The target is the ribosomal-processing cysteine protease Prp from Allobaculum.

Target sequence: MIRITVDLNQRNDIVSLQITGHADSAPYGKDLVCAGVSAVAITGLNAIDELFPDACDLECSNNRIRAAVRKPNAELQTALLMLATQLRNLAEDSAEYVTMETRQL

Starting antibody Fv, numbered sequentially along each chain: VH: EVQLVESGGGLVQPGGSLRLSCAASGFKVIFFEMNWVRQAPGKGLEWVANISPYTNKKYYVDSVRGRFTISRDNAKNSLYLQMNSLRAEDTAVYYCARAQEIVGKYRDSYIDYWGQGTLVTVSS VL: DIQMTQSPSTLSASVGDRVTITCRASQSIYDSLAWYQQKPRKAPKLLIYKASTLQSGVPSRFSGSGSGTEFTLTISSLQPDDFATYYCQQGRSYPMTFGGGTKVEIK

Predicted complex (target, then binder):
């Protein structure tokens, strides 16, 4: 199960975006979904890092892809929303393997 | 403070049209599943339509499909229901409703905030 | 569509009574069930979500249980504020559907 979590602060801005779960040998179709989610998340966060240097703390490990906002700004919020929307589309298309949730901290 | 305020209800003849509005405050509508739920006088609750968080995917109860259109304006933080070809059986209080939603194998959706409703009466 | 059958449709009770309301789904909805309270001429209010999780601000005398197809709302000691109509709702699949309601009246 790939888990996508978007966290909002009290002002309803995105403060973190996280993907957890493991790409491993799995039933038919799961490996492709894991690769797709990972590709979108990694390339999206790399683009955010290029456009907004030092604005986010980024982590990419075997089990976790995460961005946490350090320096908030409106343009960054739009970019994060775009990425969250891409991930939402993937989750809807692959609901058997991907879950997505938005939480207010 | 989360608030949902509906408007646009009224009396209309069969075959007519109305547009309902819902102004949201205390949250951003793009992050939540937004719903319309109706209640005919003296009757139970009936879900009418929703629009997905983030995306523009829309779902309708069969009885309104092709006649009603849900929409969201993120800049105005508002939800709308365009109701066309109205019938007597559409007479109800219409509630705007925010839902917490989890997409996935174990999908869930539950309404944590309701507006106070706006009355639509379809009568000759 | 998932049909939600709620029983009883009307229940008479006294202050202090233990009240139990039952909801049955026509197919498994896992734990994707919510309970709402509605008073006359008012909007519904969320009590319970995910079958058993109490919404913030709801008194602890309310509790929910069940999974799959059988669910229960319990009020451990009925208070005057609890005379209302209660609805269950499944959130598992489209269309979202509600039970027919249970009116809790003064005995």
């Amino acid at each position: 199960m790939i888990r996508i979590t978007v966290d909002l602060n009290q002002r309803n801005d995105i403060v973190s975006l996280q993907i957890t779960g493991h790409a491993d040998s799995a039933p038919y179709g799961k490996d492709l979904v894991c690769a797709g989610v990972s590709a979108v998340a990694i390339t999206g966060l790399n683009a955010i890092d290029e456009l907004f240097p030092d604005a986010c703390d980024l982590e990419c490990s075997n089990n976790r892809i995460r961005a946490a906002v350090r320096k908030p700004n409106a343009e960054l919020q739009t970019a994060l929303l775009m990425l969250a929307t891409q991930l939402r589309n993937l989750a809807e298309d692959s609901a058997e393997y991907v879950t997505m949730e938005t939480r207010q901290l | 403070e989360v608030q949902l305020v509906e408007s646009g209800g009224g009396l209309v003849q069969p075959g007519g049209s109305l547009r309902l509005s819902c102004a949201a405050s205390g949250f951003k509508v793009i992050f939540f599943e937004m719903n319309w739920v109706r209640q005919a006088p003296g009757k139970g609750l009936e879900w009418v339509a929703n629009i997905s968080p983030y995306t523009n995917k829309k779902y309708y109860v069969d009885s309104v499909r092709g006649r009603f259109t849900i929409s969201r304006d993120n800049a105005k933080n508002s939800l709308y229901l365009q109701m066309n070809s109205l019938r007597a059986e559409d007479t109800a209080v219409y509630y705007c409703a925010r839902a917490q939603e989890i997409v996935g194998k174990y999908r869930d959706s539950y309404i944590d905030y309701w507006g106070q409703g706006t009355l639509v009466t379809v009568s000759s | 569509d998932i049909q939600m059958t709620q029983s009883p449709s009307t229940l008479s009770a006294s202050v202090g009574d233990r009240v139990t309301i039952t909801c049955r789904a026509s197919q498994s909805i896992y734990d994707s069930l919510a309970w709402y309270q509605q008073k006359p001429r008012k909007a519904p209010k969320l009590l319970i979500y995910k079958a058993s999780t109490l919404q913030s601000g709801v008194p602890s005398r309310f509790s929910g249980s069940g999974s799959g197809t059988e669910f229960t709302l319990t009020i451990s000691s009925l208070q005057p504020d609890d005379f209302a109509t209660y609805y269950c709702q499944q959130g598992r699949s489209y269309p979202m559907t509600f039970g027919g309601g249970t009116k809790v009246e003064i005995k």

All structures and outcomes here come from comparing computed models of the complex, and none is measured.

The first variant, H:K57R in CDR-H2, ranks higher than the starting design (H: and L: mark the heavy and light chains, and target residues have no prefix). The lysine lies against E92 on a target helix and forms a salt bridge with it. Arginine keeps both interactions and also pairs with D93, while H:K105 gains contact with E96. The broad guanidinium group probably suits these adjacent acids better than a single amine does. This variant becomes the reference, the best design so far, on which further edits are made and judged.

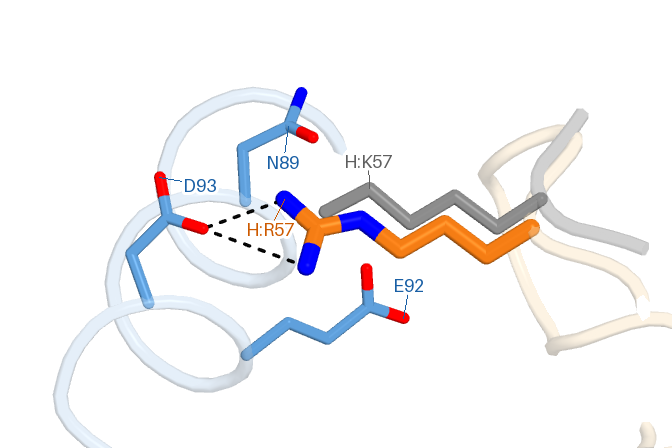
H:K57R with target N89, E92 and D93, showing the old side chain in gray, the new one in orange and the target residues in blue. These views use one predicted model apiece and draw its polar contacts as dashes; a bond that most other predictions lack is treated as absent in the text.

H:F32W, in CDR-H1, is predicted to bind better than the reference. Phenylalanine meets only L8, whereas tryptophan also reaches along the target strand that holds T102, R103 and Q104. The larger indole ring appears to cover surface that the phenyl ring leaves open. The edit is kept, so the reference now carries H:F32W/H:K57R.

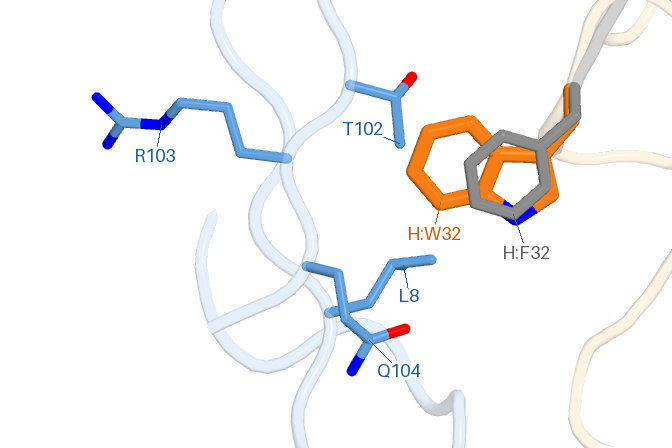
H:F32W beside target L8, T102, R103 and Q104.

In CDR-H3, H:G104E ranks far lower and is discarded. Glutamate, like the glycine, only grazes A95, V98 and T99. Although hydrogen bonds appear elsewhere, H:V103 no longer rests against M100, and H:W32 loses T102 and R103. A side chain here may disturb how the loop sits while finding no partner of its own.

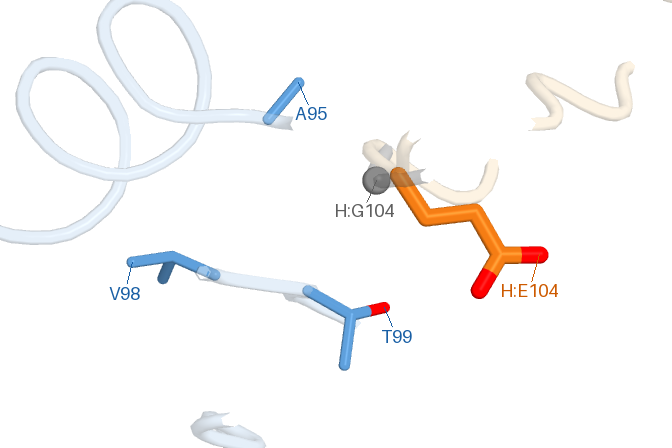
H:G104E near target A95, V98 and T99.

H:E101W, in the same loop, is predicted to destabilize the complex severely. The glutamate forms a salt bridge with R88. Tryptophan lies against R88, M100, E101 and T102 of the target but cannot supply that charge, and the hydrogen bond from H:T55 to E92 also disappears. Broader contact seems a poor exchange for the ion pair, and the reference keeps its glutamate.

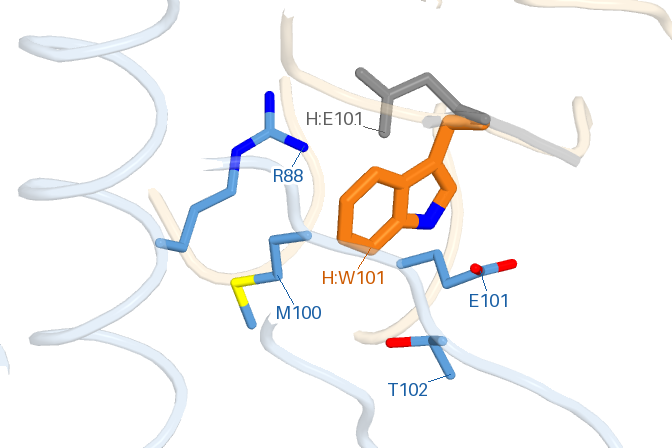
H:E101W with target R88, M100, E101 and T102.

The CDR-H1 edit H:G26Q leaves the ranking essentially unchanged and is not kept. Both residues make a hydrogen bond to N12, in a target loop, through their backbone. The glutamine side chain adds no contact, which plausibly explains the indifference.

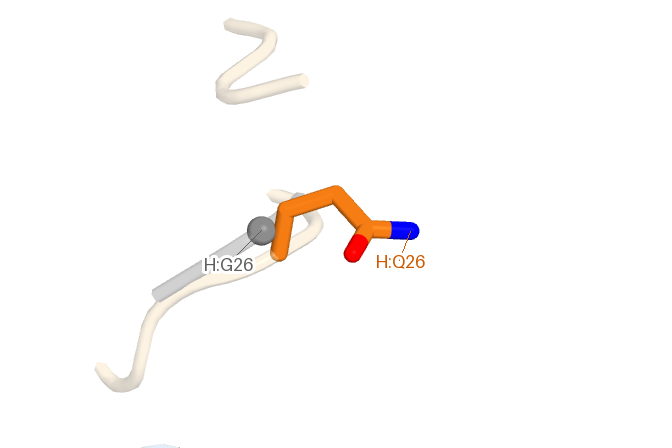
H:G26Q, with no target residue close enough to be drawn.

With H:V103F in CDR-H3, the design is predicted to bind about as well as the reference. Valine nestles among R88, A91, E92 and M100, and its backbone hydrogen-bonds to that of M100. Phenylalanine preserves all this and extends to A95. Elsewhere, H:K105 gains a salt bridge to E96, but H:R57 loses its bridge to D93 and H:S52 its hydrogen bond to E92. Gains and losses may cancel, and valine stays.

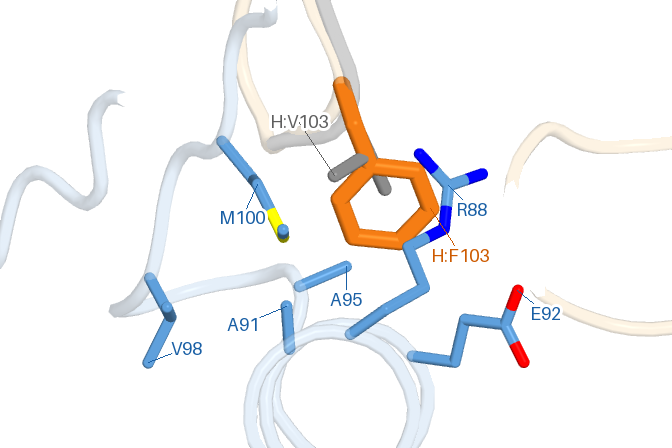
H:V103F among target R88, A91, E92, A95, V98 and M100.

H:V103L is expected neither to help nor to hurt. Leucine has the same target neighbors as valine and the same backbone bond to M100. The site apparently accepts hydrophobic side chains of several sizes without rewarding extra bulk. The reference is unchanged.

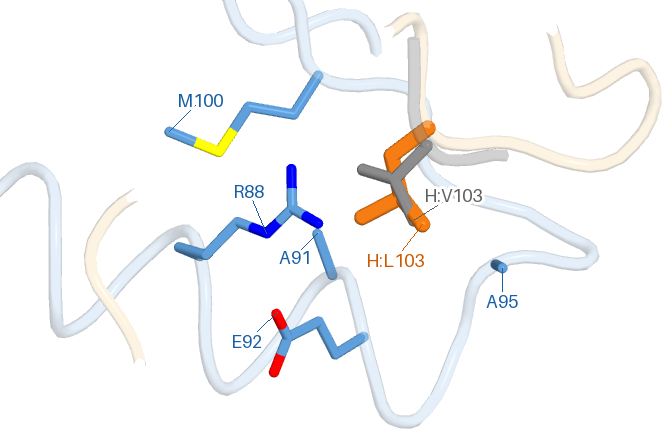
H:V103L among target R88, A91, E92, A95 and M100.

Further along CDR-H3, H:K105P ranks level with the reference and is not adopted. Lysine touches E96 and shares a main-chain hydrogen bond with A95. Proline, which has no amide hydrogen, lacks that bond but sits against M1, E96 and T99. The added surface contact may make up for the loss.

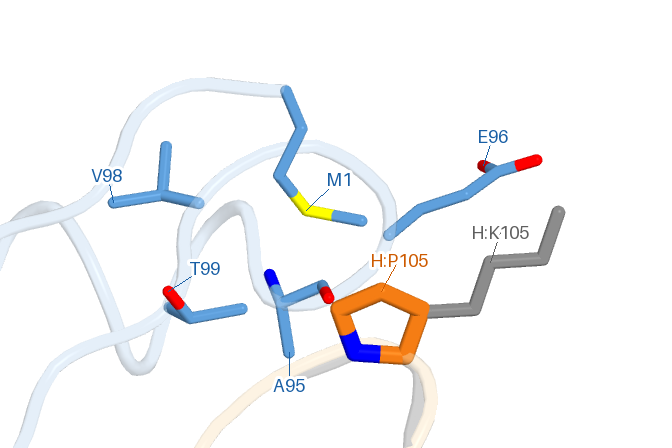
H:K105P with target M1, A95, E96, V98 and T99.

H:S52K, in CDR-H2, is predicted to bind worse. Serine donates a hydrogen bond to E92. Lysine turns this into a salt bridge, but also brings its positive charge close to R88. Meanwhile H:T55 loses its hydrogen bond to E92, and H:W32 parts from L8 and R103. Repulsion and these disturbances probably outweigh the new ion pair, so a charge has to be judged against all its neighbors. Serine is retained.

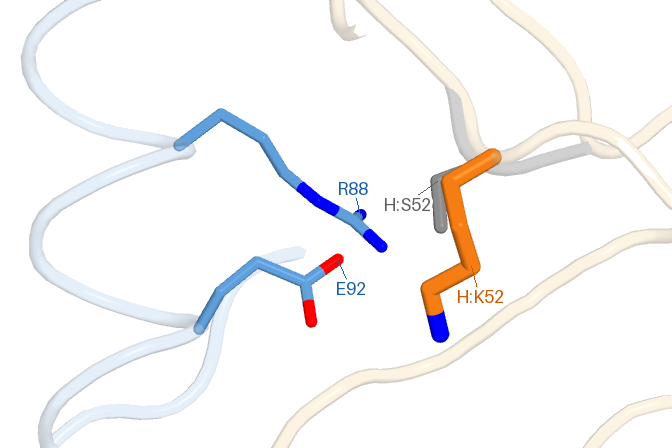
H:S52K beside target R88 and E92.

Shortening a CDR-H3 side chain with H:I102V makes little difference to the ranking. Valine touches the target's E101 just as isoleucine does, although neighboring H:V103 slips away from A91. The extra carbon seems dispensable, but with nothing gained the reference stands.

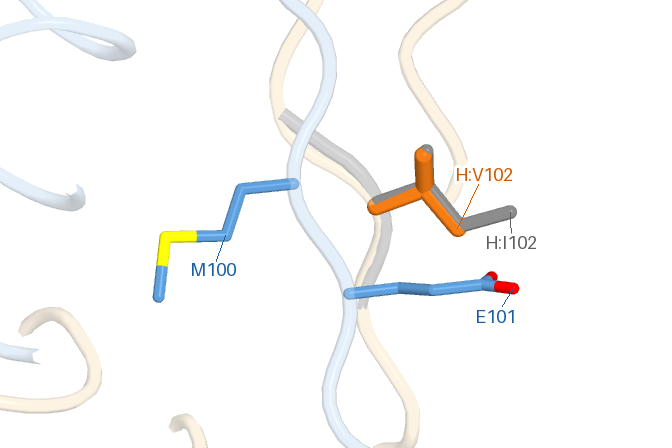
H:I102V next to target M100 and E101.

The charge reversal H:E101K is expected to hurt greatly and is rejected. The salt bridge to R88 is gone, and lysine only skims the target's R88, M100 and E101. H:W32 also loses its hold on L8, T102 and R103. Since both tryptophan and lysine fare so poorly, the likeliest requirement here is a negative charge facing R88.

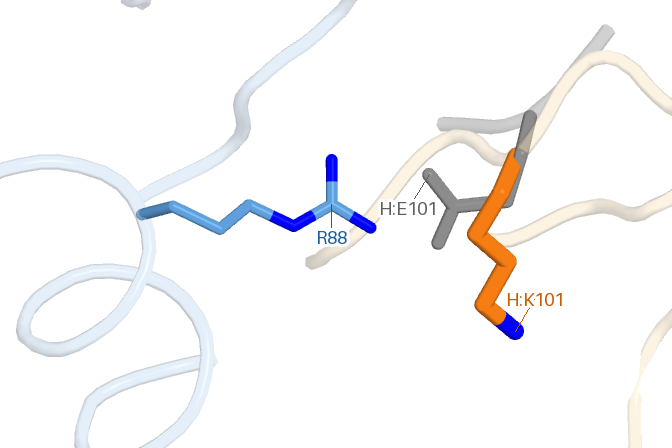
H:E101K with target R88.

H:G104P ranks far below the reference. Where glycine lightly brushes A95, V98 and T99, proline presses against A91, E92 and A95 on the helix side. H:V103 loses A91, and H:T55 loses its hydrogen bond to E92. The ring restricts the backbone and may force the loop into a less suitable shape. Glycine remains.

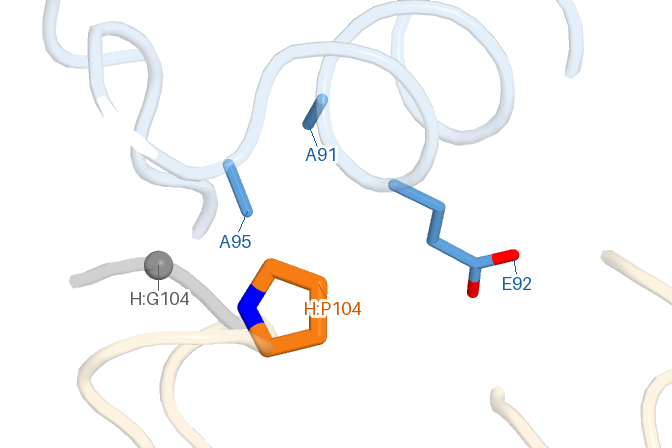
H:G104P with target A91, E92 and A95, the old binder laid onto the new pose.

In CDR-H1, H:W32E is predicted to bind much worse. The tryptophan spans L8, T102, R103 and Q104, while glutamate finds no lasting contact with the target. The order of tryptophan, then phenylalanine, then glutamate suggests that this patch rewards a large aromatic face. The reference keeps its tryptophan.

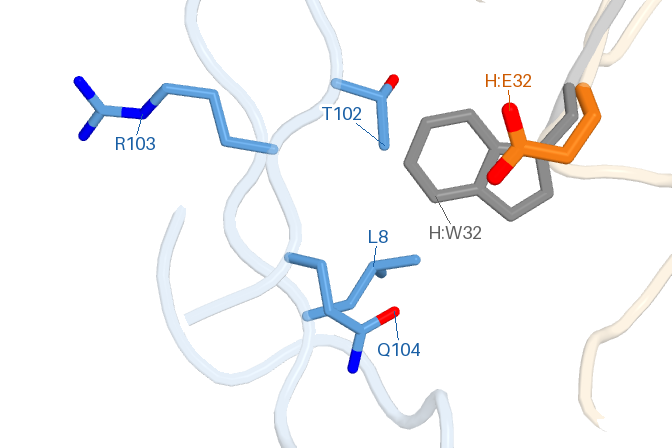
H:W32E beside target L8, T102, R103 and Q104.

A large drop in rank follows H:Y54N in CDR-H2, and the edit is set aside. Tyrosine lies along L81, A84, T85 and R88 of the helix, touches M100 and hydrogen-bonds to T102. Asparagine reaches only T85 and R88, with a hydrogen bond to the latter, and H:E101 ends up near the like charge of E92. The small amide presumably cannot replace a ring that links the helix to the neighboring strand.

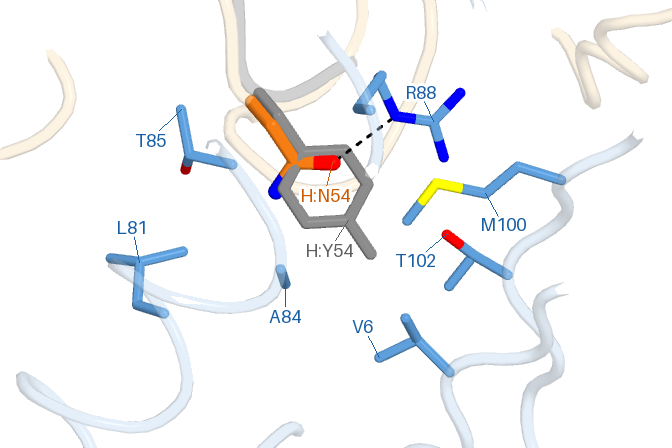
H:Y54N with target V6, L81, A84, T85, R88, M100 and T102.

H:G104L is predicted to destabilize the complex strongly and is not carried forward. Leucine leans on R88 and E92, away from the residues that glycine grazes, and H:V103 loses both its packing and its backbone bond with M100. Charged, cyclic and hydrophobic replacements all rank far lower, which suggests that the loop depends on glycine's small size or backbone freedom.

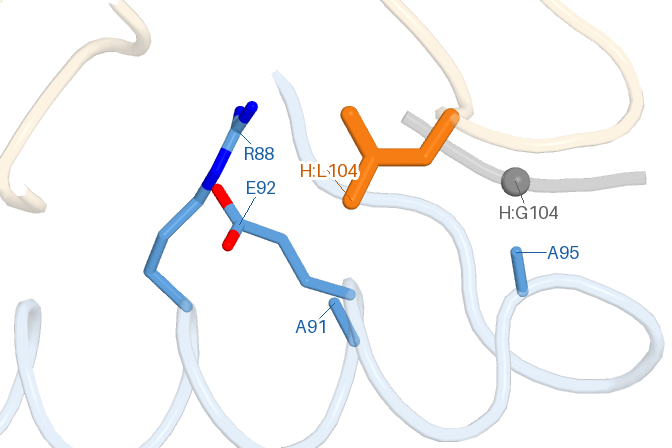
H:G104L with target R88, A91, E92 and A95, the old binder laid onto the new pose.

For H:I102R, predicted binding is about the same as for the reference. Arginine rests against the target's E101, as isoleucine does, and forms no salt bridge despite the opposite charges. H:V103 gains a backbone hydrogen bond to T99 and loses contact with A91. Together with the valine result, this points to a tolerant position, and isoleucine stays.

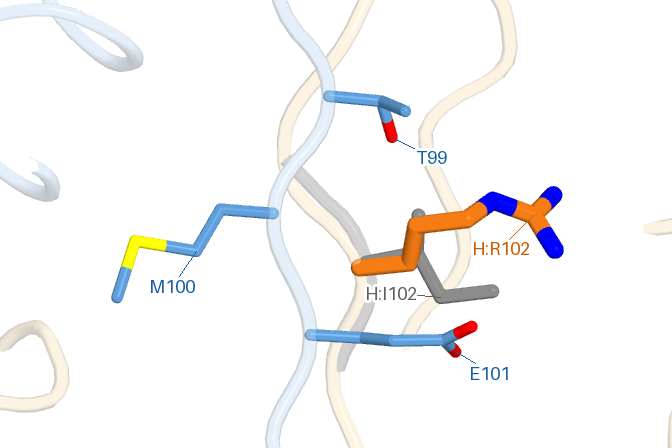
H:I102R next to target T99, M100 and E101.

H:F31L, in CDR-H1, ranks much lower and is dropped. Phenylalanine fits against a hydrophobic cluster of L8, I14 and L81, of which leucine reaches only L8. The adjacent H:W32 also loses T102 and R103. Hydrophobicity alone seems insufficient, and the ring's size and shape are probably needed to span the cluster.

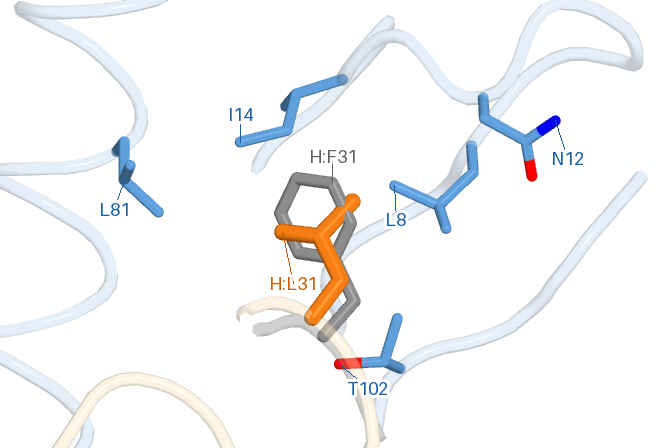
H:F31L with target L8, N12, I14, L81 and T102.

The best design overall carries H:F32W/H:K57R. It ranks far higher than the starting design, and its interface is predicted with confidence.

Final sequence: VH: EVQLVESGGGLVQPGGSLRLSCAASGFKVIFWEMNWVRQAPGKGLEWVANISPYTNRKYYVDSVRGRFTISRDNAKNSLYLQMNSLRAEDTAVYYCARAQEIVGKYRDSYIDYWGQGTLVTVSS VL: DIQMTQSPSTLSASVGDRVTITCRASQSIYDSLAWYQQKPRKAPKLLIYKASTLQSGVPSRFSGSGSGTEFTLTISSLQPDDFATYYCQQGRSYPMTFGGGTKVEIK

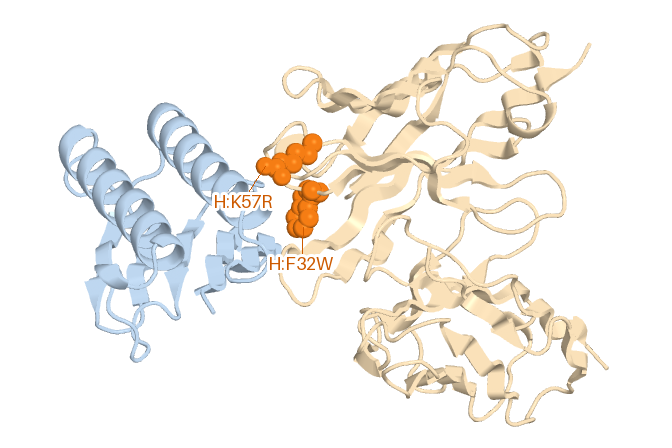
The whole final complex, with the target in pale blue, the binder in pale orange and the side chains of H:F32W/H:K57R as orange spheres.

The predictions favor a binder whose heavy-chain loops combine aromatic packing with carefully placed charges. Phenylalanine at H:31 covers L8, I14 and L81, tryptophan at H:32 extends from L8 to the T102–Q104 strand, and tyrosine at H:54 joins helix and strand. On the charged part of the helix, the models prefer glutamate at H:101 opposite R88, arginine at H:57 opposite E92 and D93, and a small neutral hydrogen-bond donor, serine, at H:52. In CDR-H3 they favor glycine at H:104, beside a hydrophobic H:103 whose backbone pairs with M100.

Valine, leucine and phenylalanine serve about equally at H:103, and H:26, H:102 and H:105 tolerate the replacements tried without predicted gain. The changes to avoid, according to the models, are trading the aromatic rings at H:31, H:32 or H:54 for smaller side chains, removing the acid that faces R88, bringing a positive charge near that arginine, and replacing the glycine at H:104.